# Mutating a Minibinder Against a DUF4440 Domain Protein

The target is a DUF4440 domain-containing protein from Pseudomonadota.

Target sequence: MPTTDKMRRPLAMAACVLLMVAGSGCTTTPPVRVSQPLPCDRPGNNCVNDLMQALEDWKDAYNSRDARRLQQLYAPGALITDDEYTAVPLSGNALPEFFEQMAERPTARMRWIVGNLKLFGDTAVRSGQYEFTEQADGRTMDRPARYSFAYQRIEGRWLIVLQHSTVRP

Starting binder sequence: MIIEAKDIIEVFYKFAEELNVKPADAVLVEQGGKYYIYVKEGKYYIPLVEKEKGKPTYELTKLN

Predicted structure:
Amino acid sequence: MPTTDKMRRPLAMAACVLLMVAGSGCTTTPPVRVSQPLPCDRPGNNCVNDLMQALEDWKDAYNSRDARRLQQLYAPGALITDDEYTAVPLSGNALPEFFEQMAERPTARMRWIVGNLKLFGDTAVRSGQYEFTEQADGRTMDRPARYSFAYQRIEGRWLIVLQHSTVRP
Amino acid sequence: MIIEAKDIIEVFYKFAEELNVKPADAVLVEQGGKYYIYVKEGKYYIPLVEKEKGKPTYELTKLN
């Protein structure tokens, strides 16, 4: 039954170990450690610039209508709450289909409106407002929404670990 | 640049207006209890320099 099998998925242990070891997963070249990112409180860090690029990448991925491109911006186990599309948070195996359903709307687009960013350690939270547009019945429909994205820096990349989206009434 | 504003959010919007920058093209950042505004062409530190009642004053310094 699901509960027991769910708890017994040892696959995560084995997979994590394999990914941590291999030059294939862990490395074409483990690097030499010189590629470790600077802490975000040290001079010369690129944290904010990298996070601004992550926002651009999300906009570009969303607007490309490419579900896989969008999904690649999320960490494994990311939690998505979008009160327009689900009564409960989505995570895990539900995320690929969620992104595919979004991509099946060919005229949907978004743009960032405003947001602020709080950085602490390898975690960042950005919250603000974005706007979705879509063609319906020959007209452009605008849907402003509020967002919160939480990011974690994982192996030098800022990946989304939580997204909360609420359409403004 | 010197901005009178009631809070840091108003500083951000007045900054954007004075520099003719869309709010979407700038980011207000909080880190370590300090506030910065990032735009494509630079970074600004925005300390509070005067605590006048109702009209705090911020003096923005462009960082290189």

Structures and outcomes alike are computed predictions of interface quality, with no experiment behind them.

## The loop before strand 2, and strand 2 itself

Round 1 tests Ala24Leu + Ala26Phe. In the binder's loop, Ala24 rests against target Ile113 and shares a backbone-to-backbone hydrogen bond with it. Ala26, at the start of strand 2, only grazes target Gly115. The double mutant ranks far lower than the starting design, which remains the parent sequence. The model settles on no trustworthy arrangement of the complex, so no new contacts can be read. Two small side chains become bulky ones, and crowding is a plausible cause, though the pair cannot be separated.

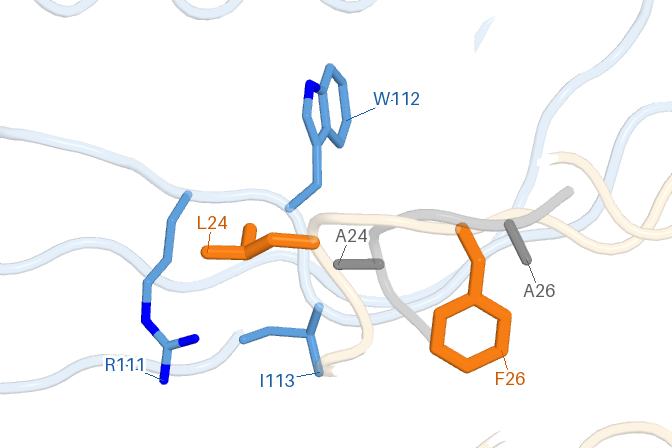
Close-up of Ala24Leu + Ala26Phe, with the old side chains in gray, the new ones in orange and target residues Arg111, Trp112 and Ile113 in blue. Throughout, dashed lines are the polar contacts of just the one model drawn; a bond that most other predictions lack is treated as absent in the text.

Round 2 moves along strand 2 with Val29Met + Glu30Phe. Binder Val29 sits against target Val48 and Leu117. Glu30 forms a salt bridge with target Lys118, lies along that side chain, and hydrogen-bonds through its backbone to the backbones of Leu117 and Leu119. The variant strongly underperforms the parent sequence in silico, so the parent stays. Again the predicted complex is too uncertain to interpret. Phenylalanine carries no charge to pair with Lys118, which may contribute, but methionine arrives at the same time.

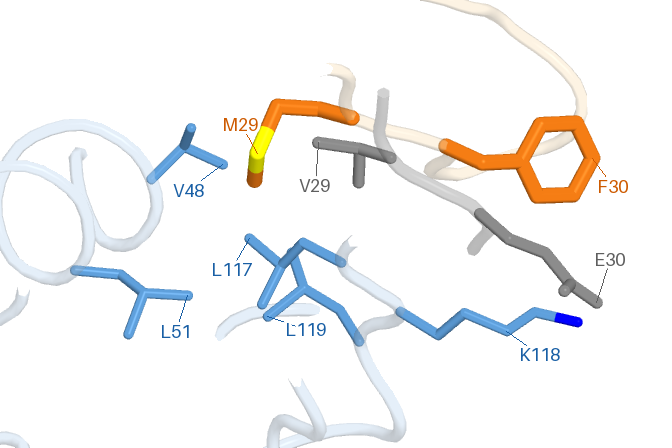
Close-up of Val29Met + Glu30Phe, with target residues Val48, Leu51, Leu117, Lys118 and Leu119.

## Helix 1 and strand 4

Round 3 combines four mutations: Ile9Asp + Glu18Lys in helix 1 and Tyr44Lys + Glu52Gln in strand 4. None of the four original residues keeps a stable contact with the target. The combination outperforms the parent sequence in silico and becomes the new parent. Asp9 now grazes target Asn116, and Lys44 grazes Asn49. The binder also resettles: Gln31 reaches target Asp41 and the backbone of Arg42, Gly32 gains a backbone hydrogen bond with Asp41, and Ala24 loses its contacts with Ile113. A polar residue near Asn116 may help, but no single mutation can claim the gain.

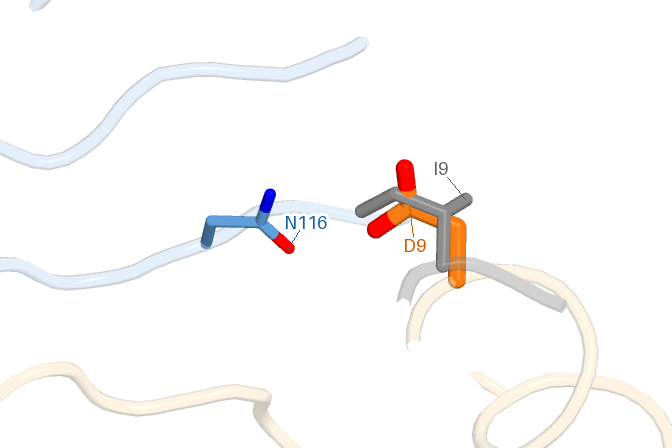
Close-up of Ile9Asp, with target residue Asn116.

Round 4 is a single mutation, Lys51Ile, in strand 4, where the lysine has no lasting contact with the target. By the model, the variant is far more likely to bind, and it replaces the parent sequence. Yet Ile51 does not touch the target either, and two contacts disappear: Gln31 with Leu119, and the Gly32 backbone bond with Asp41. The interface contacts therefore do not explain the improvement. Trading a charged side chain for a nonpolar one may suit the binder's own fold, but that is only an inference.

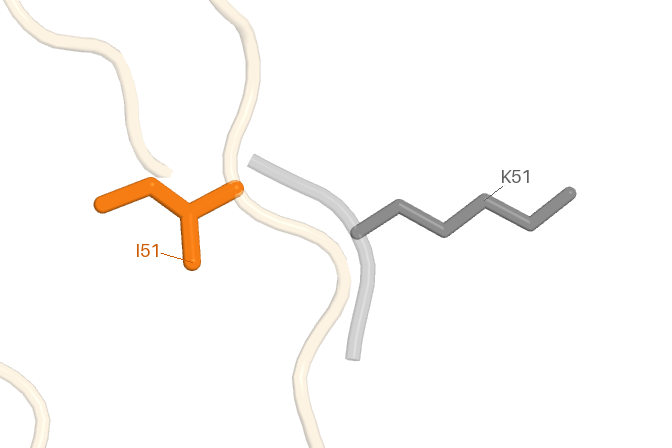
Close-up of Lys51Ile, with the old binder laid onto the new pose and no target residue close enough to be drawn.

Round 5 returns to helix 1 with Phe15Tyr, at a position that makes no stable target contact. The predicted effect is negligible, and the parent sequence stays. Tyr15 remains away from the target, while neighboring Tyr13 now leans on target Val114. The change adds only a hydroxyl group to an aromatic ring, which fits so small an effect.

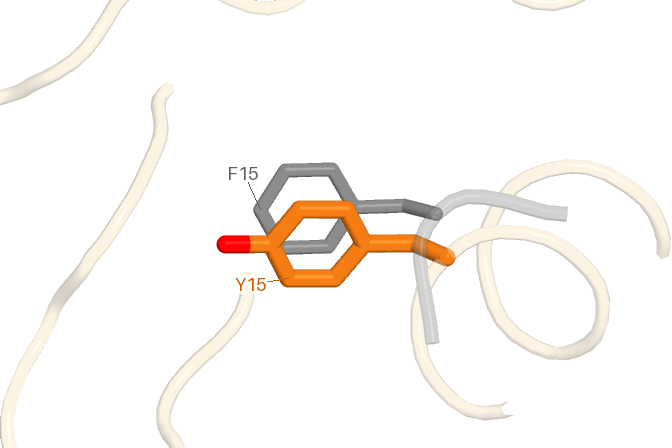
Close-up of Phe15Tyr, with no target residue close enough to be drawn.

## The turn after strand 2, the C-terminal loop and helix 1

Round 6 pairs Gly32Asp + Leu63Pro. Gly32, in the turn after strand 2, brushes target Asp41 and Leu119. Leu63, near the binder's C-terminus, sits against target Pro43. The predicted effect is strongly negative, and the parent sequence is kept. Asp32 still only brushes the same two residues, and Pro63 loses Pro43. Gln31 gives up Asp41 and the Arg42 backbone, regaining only Leu119, and Tyr38 leaves Pro43. A second acid beside target Asp41 could be repelled, although the loss of Leu63 may matter as much.

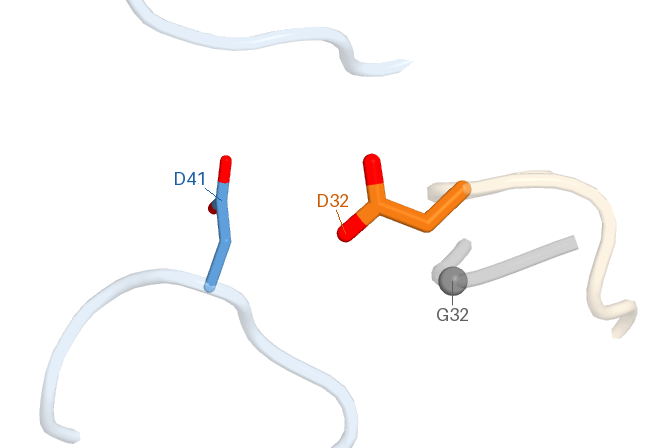
Close-up of Gly32Asp, with target residue Asp41.

Round 7 tests Phe12Arg + Lys44Leu. On helix 1, Phe12 just reaches target Val114; on strand 4, Lys44 just reaches Asn49. This variant ranks higher than the parent sequence and takes its place. Arg12 hydrogen-bonds to the backbone of target Gly115 and to Asn116, whereas Leu44 touches Asn49 as lightly as lysine did. Tyr13 and Pro23 now lie against Val114, and Ala24 recovers its backbone bond with Ile113. A long, polar arginine plausibly suits this hydrogen-bonding patch better than phenylalanine.

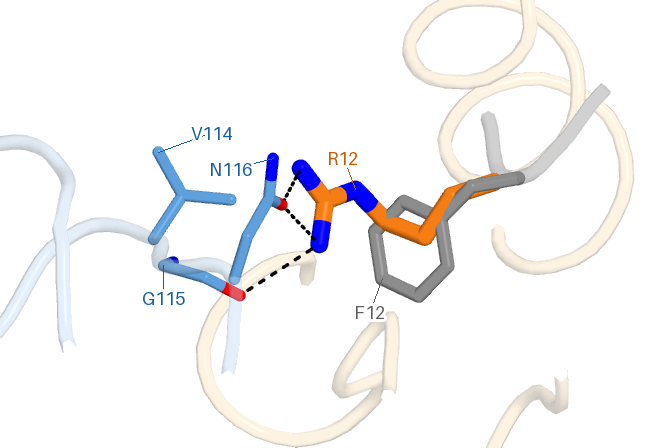
Close-up of Phe12Arg, with target residues Val114, Gly115 and Asn116.

## From helix 1 across to strand 4

Round 8 changes four contact residues: Tyr13Lys + Pro23Tyr + Val27His + Pro47Asn. Tyr13 and Pro23 both cover target Val114, Val27 meets Met52, and Pro47 meets Pro43. By the model, the variant is far less likely to bind than the parent sequence, which stays. No reliable arrangement emerges to show what the new side chains do. Three of the mutations put polar or charged groups where nonpolar target residues were covered, a likely handicap, but the four effects cannot be untangled.

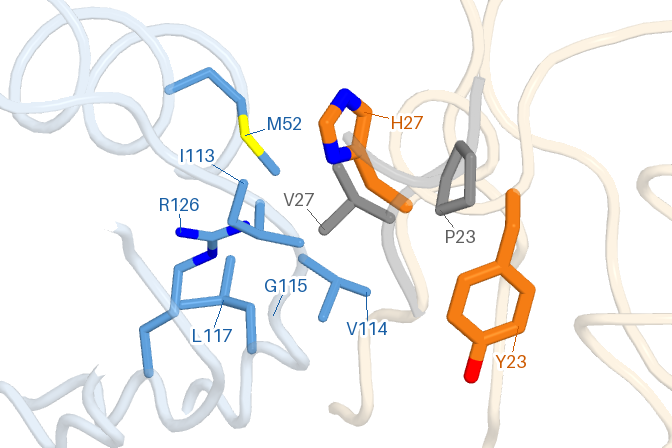
Close-up of Pro23Tyr + Val27His, with target residues Met52, Ile113, Val114, Gly115, Leu117 and Arg126.

Round 9 pairs Asp9Tyr + Tyr38Leu. Asp9 now hydrogen-bonds to target Asn116, while Tyr38, on strand 3, lies against Pro43 and Val48. The double mutant ranks far below the parent sequence, which is retained. Tyr9 still meets Asn116, but by contact rather than a hydrogen bond, and Leu38 meets Met52 instead of its old partners. As the binder shifts, Ala24 gains Trp112 and Ile113, but Val29 loses Val48, Gln31 loses the Arg42 backbone and Gly32 loses Asp41. Leucine lacks tyrosine's aromatic ring, which may weaken this side of the interface.

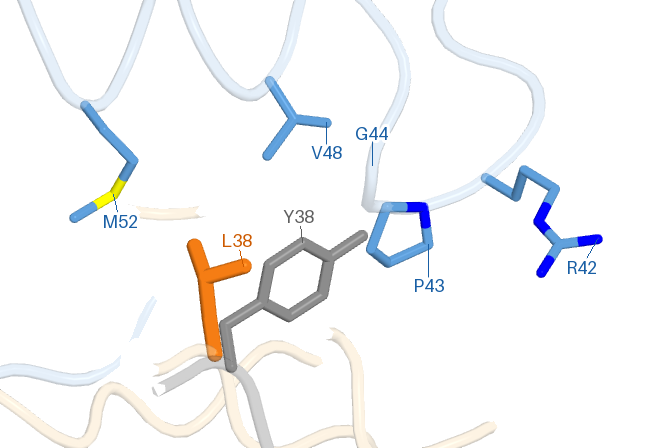
Close-up of Tyr38Leu, with target residues Arg42, Pro43, Gly44, Val48 and Met52.

Round 10 isolates Tyr45Ile in strand 4. Tyr45 hydrogen-bonds through its backbone to target Asn49 and rests its side chain on Met52. The mutation strongly underperforms in silico, leaving the parent sequence in place. Ile45 keeps only a light touch on Asn49. Val29 also loses Val48, and Gly32 its bond with Asp41. Isoleucine is smaller and has no ring, so it probably covers Met52 less well.

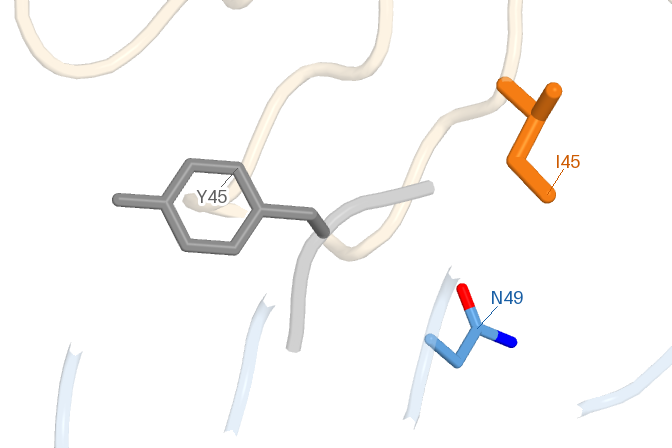
Close-up of Tyr45Ile, with the old binder laid onto the new pose and target residue Asn49.

## The Cys40–Pro43 loop and strand 4

Round 11 tests Gln31Pro + Tyr36Trp. The side chain of Gln31 hydrogen-bonds to the backbones of target Cys40 and Arg42, and also contacts Asp41, Arg42 and Leu119. Tyr36, on strand 3, covers Pro43. The predicted effect is strongly negative, and the parent sequence remains. The complex is not predicted clearly enough to list new contacts. Proline's nonpolar side chain cannot replace glutamine's hydrogen bonds, a probable loss, though the tryptophan could also contribute.

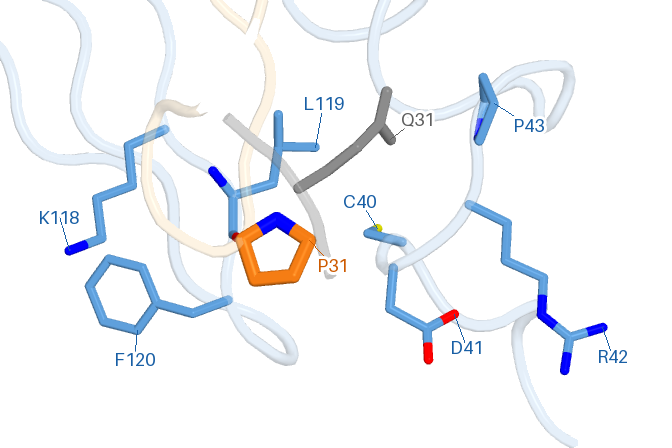
Close-up of Gln31Pro, with the variant laid onto the earlier design's pose and target residues Cys40, Asp41, Arg42, Pro43, Lys118, Leu119 and Phe120.

Round 12 makes one mutation, Leu48Asn, at a strand 4 position without a lasting target contact. The variant ranks lower than the parent sequence, which carries on. Asn48 does not contact the target either, but the surroundings change: Ala24 gains Trp112 and Ile113, and Tyr38 gains a hydrogen bond to Asn49, while Asp9 loses Asn116 and both Gln31 and Gly32 lose Asp41. Replacing a nonpolar side chain with a polar one may disturb the binder itself, since position 48 has no direct role in contact.

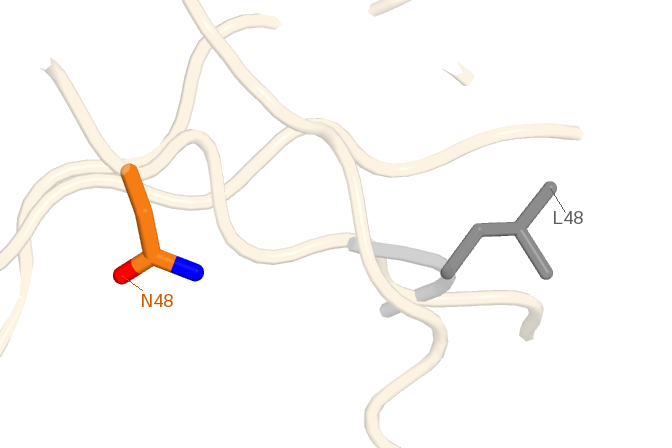
Close-up of Leu48Asn, with the old binder laid onto the new pose and no target residue close enough to be drawn.

## Charge, ring and backbone contacts across the interface

Round 13 combines Asp9His + Ala24Pro + Glu30Gln + Tyr38Gln. The originals supply, in order, a hydrogen bond to target Asn116, a backbone bond with Ile113, the Lys118 salt bridge with its flanking backbone bonds, and cover for Pro43 and Val48. The model rates this variant far less likely to bind, so the parent sequence stands. No dependable arrangement is predicted. Glutamine is uncharged and cannot keep the salt bridge, one probable cost among four inseparable changes.

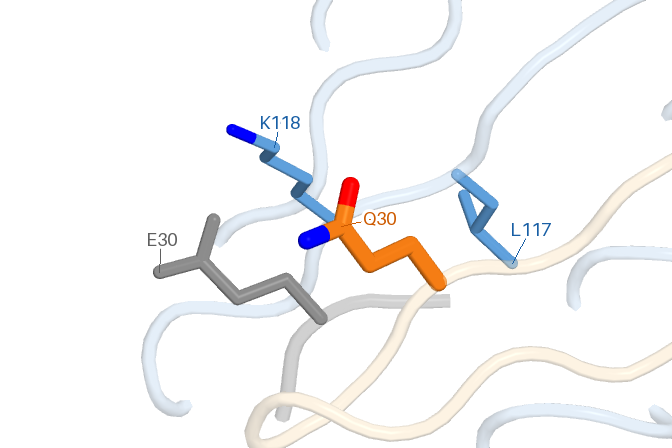
Close-up of Glu30Gln, with target residues Leu117 and Lys118.

Round 14 tests Leu44Lys alone, where leucine lightly touches target Asn49. Its rank is practically unchanged, and the parent sequence is kept. Lys44 makes the same light contact, so this position seems tolerant of either side chain. The result also clarifies Round 7: this variant differs from that round's parent only by Phe12Arg, so arginine appears to account for most of the predicted gain there.

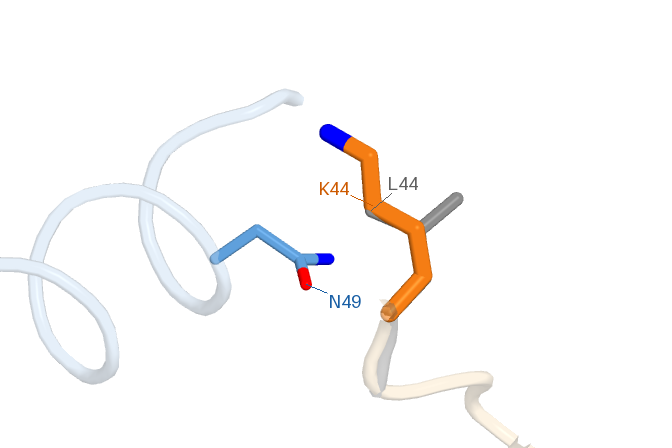
Close-up of Leu44Lys, with target residue Asn49.

Round 15 pairs Glu30Ala + Tyr45Phe. Glu30 holds the Lys118 salt bridge and its backbone bonds to Leu117 and Leu119; Tyr45 contacts Met52 and bonds through its backbone to Asn49. The pair falls far short of the parent sequence in silico, and the parent is unchanged. The new contacts cannot be read with confidence. Alanine has no charge to offer Lys118, a likely cost, but the contribution of Tyr45Phe remains unknown.

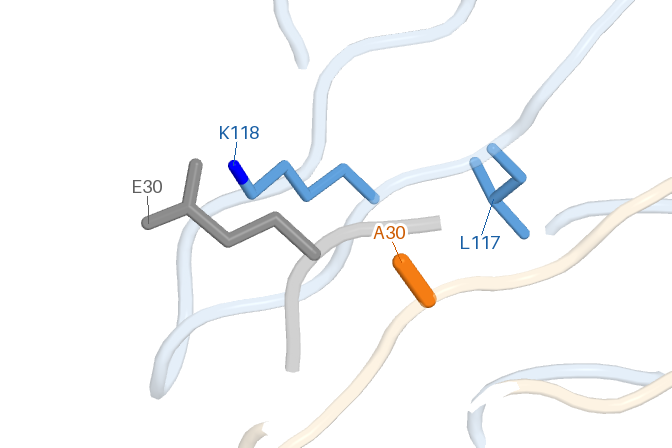
Close-up of Glu30Ala, with target residues Leu117 and Lys118.

Round 16 tests Val29Ala + Tyr38Trp. Val29 contacts target Val48 and Leu117, and Tyr38 contacts Pro43 and Val48. The predicted effect is strongly negative, and the parent sequence holds. Ala29 keeps Leu117 but loses Val48. Trp38 keeps Val48, adds Met52 and a hydrogen bond to Asn49, but loses Pro43. Ala24 gains Trp112 and Ile113, and Tyr36 gains Pro39, yet Gln31 loses Asp41 and Arg42. Alanine's smaller side chain may cover less of the nonpolar surface, and the new contacts evidently do not compensate in the prediction.

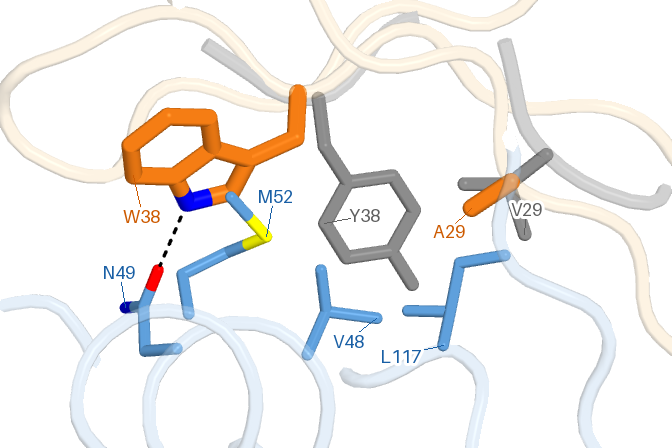
Close-up of Val29Ala + Tyr38Trp, with the old binder laid onto the new pose and target residues Val48, Asn49, Met52 and Leu117.

## The best design

The highest-ranked sequence is the parent established in Round 7. It carries Ile9Asp, Phe12Arg, Glu18Lys, Tyr44Leu, Lys51Ile and Glu52Gln, and is predicted to be far better than the start.

Final binder sequence: MIIEAKDIDEVRYKFAEKLNVKPADAVLVEQGGKYYIYVKEGKLYIPLVEIQKGKPTYELTKLN

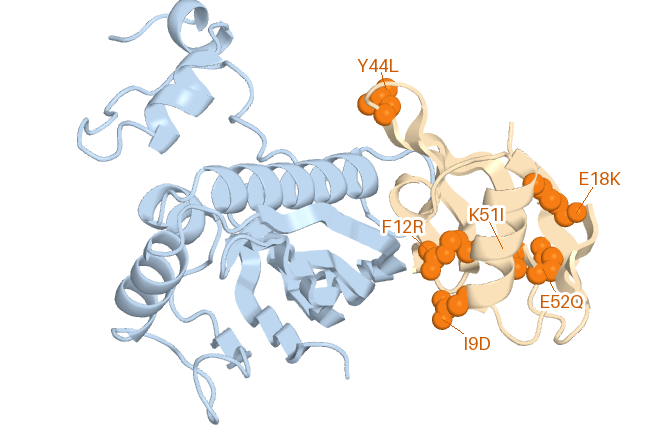
The whole final complex, with the target in pale blue, the binder in pale orange and the side chains that differ from the start as orange spheres.

## What this target wants from a binder

The predictions favor polar side chains on helix 1 facing target Gly115 and Asn116. Arg12 has the clearest support; Asp9 is promising, but its mutations always came in company. Beside them, Tyr13 and Pro23 cover Val114.

On strand 2, the predictions favor an acid at position 30 to pair with Lys118, nonpolar side chains at 27 and 29 for Met52, Val48 and Leu117, and glutamine at 31 for the Cys40–Arg42 loop. Every replacement tried at these positions ranks far lower, but always alongside another mutation. The same caution applies to keeping position 24 small and Gly32 uncharged beside Asp41.

On strands 3 and 4, tyrosine is favored at 38, where leucine, glutamine and tryptophan all appear in poorly ranked combinations. Tyr45 has firmer support, because isoleucine fails there alone. Position 44 tolerates leucine or lysine.

Positions without target contact still count: the predictions favor isoleucine at 51 and leucine over asparagine at 48. What to avoid, then, is removing the charge facing Lys118, placing polar groups against the nonpolar patches, or judging a mutation by its direct contacts alone.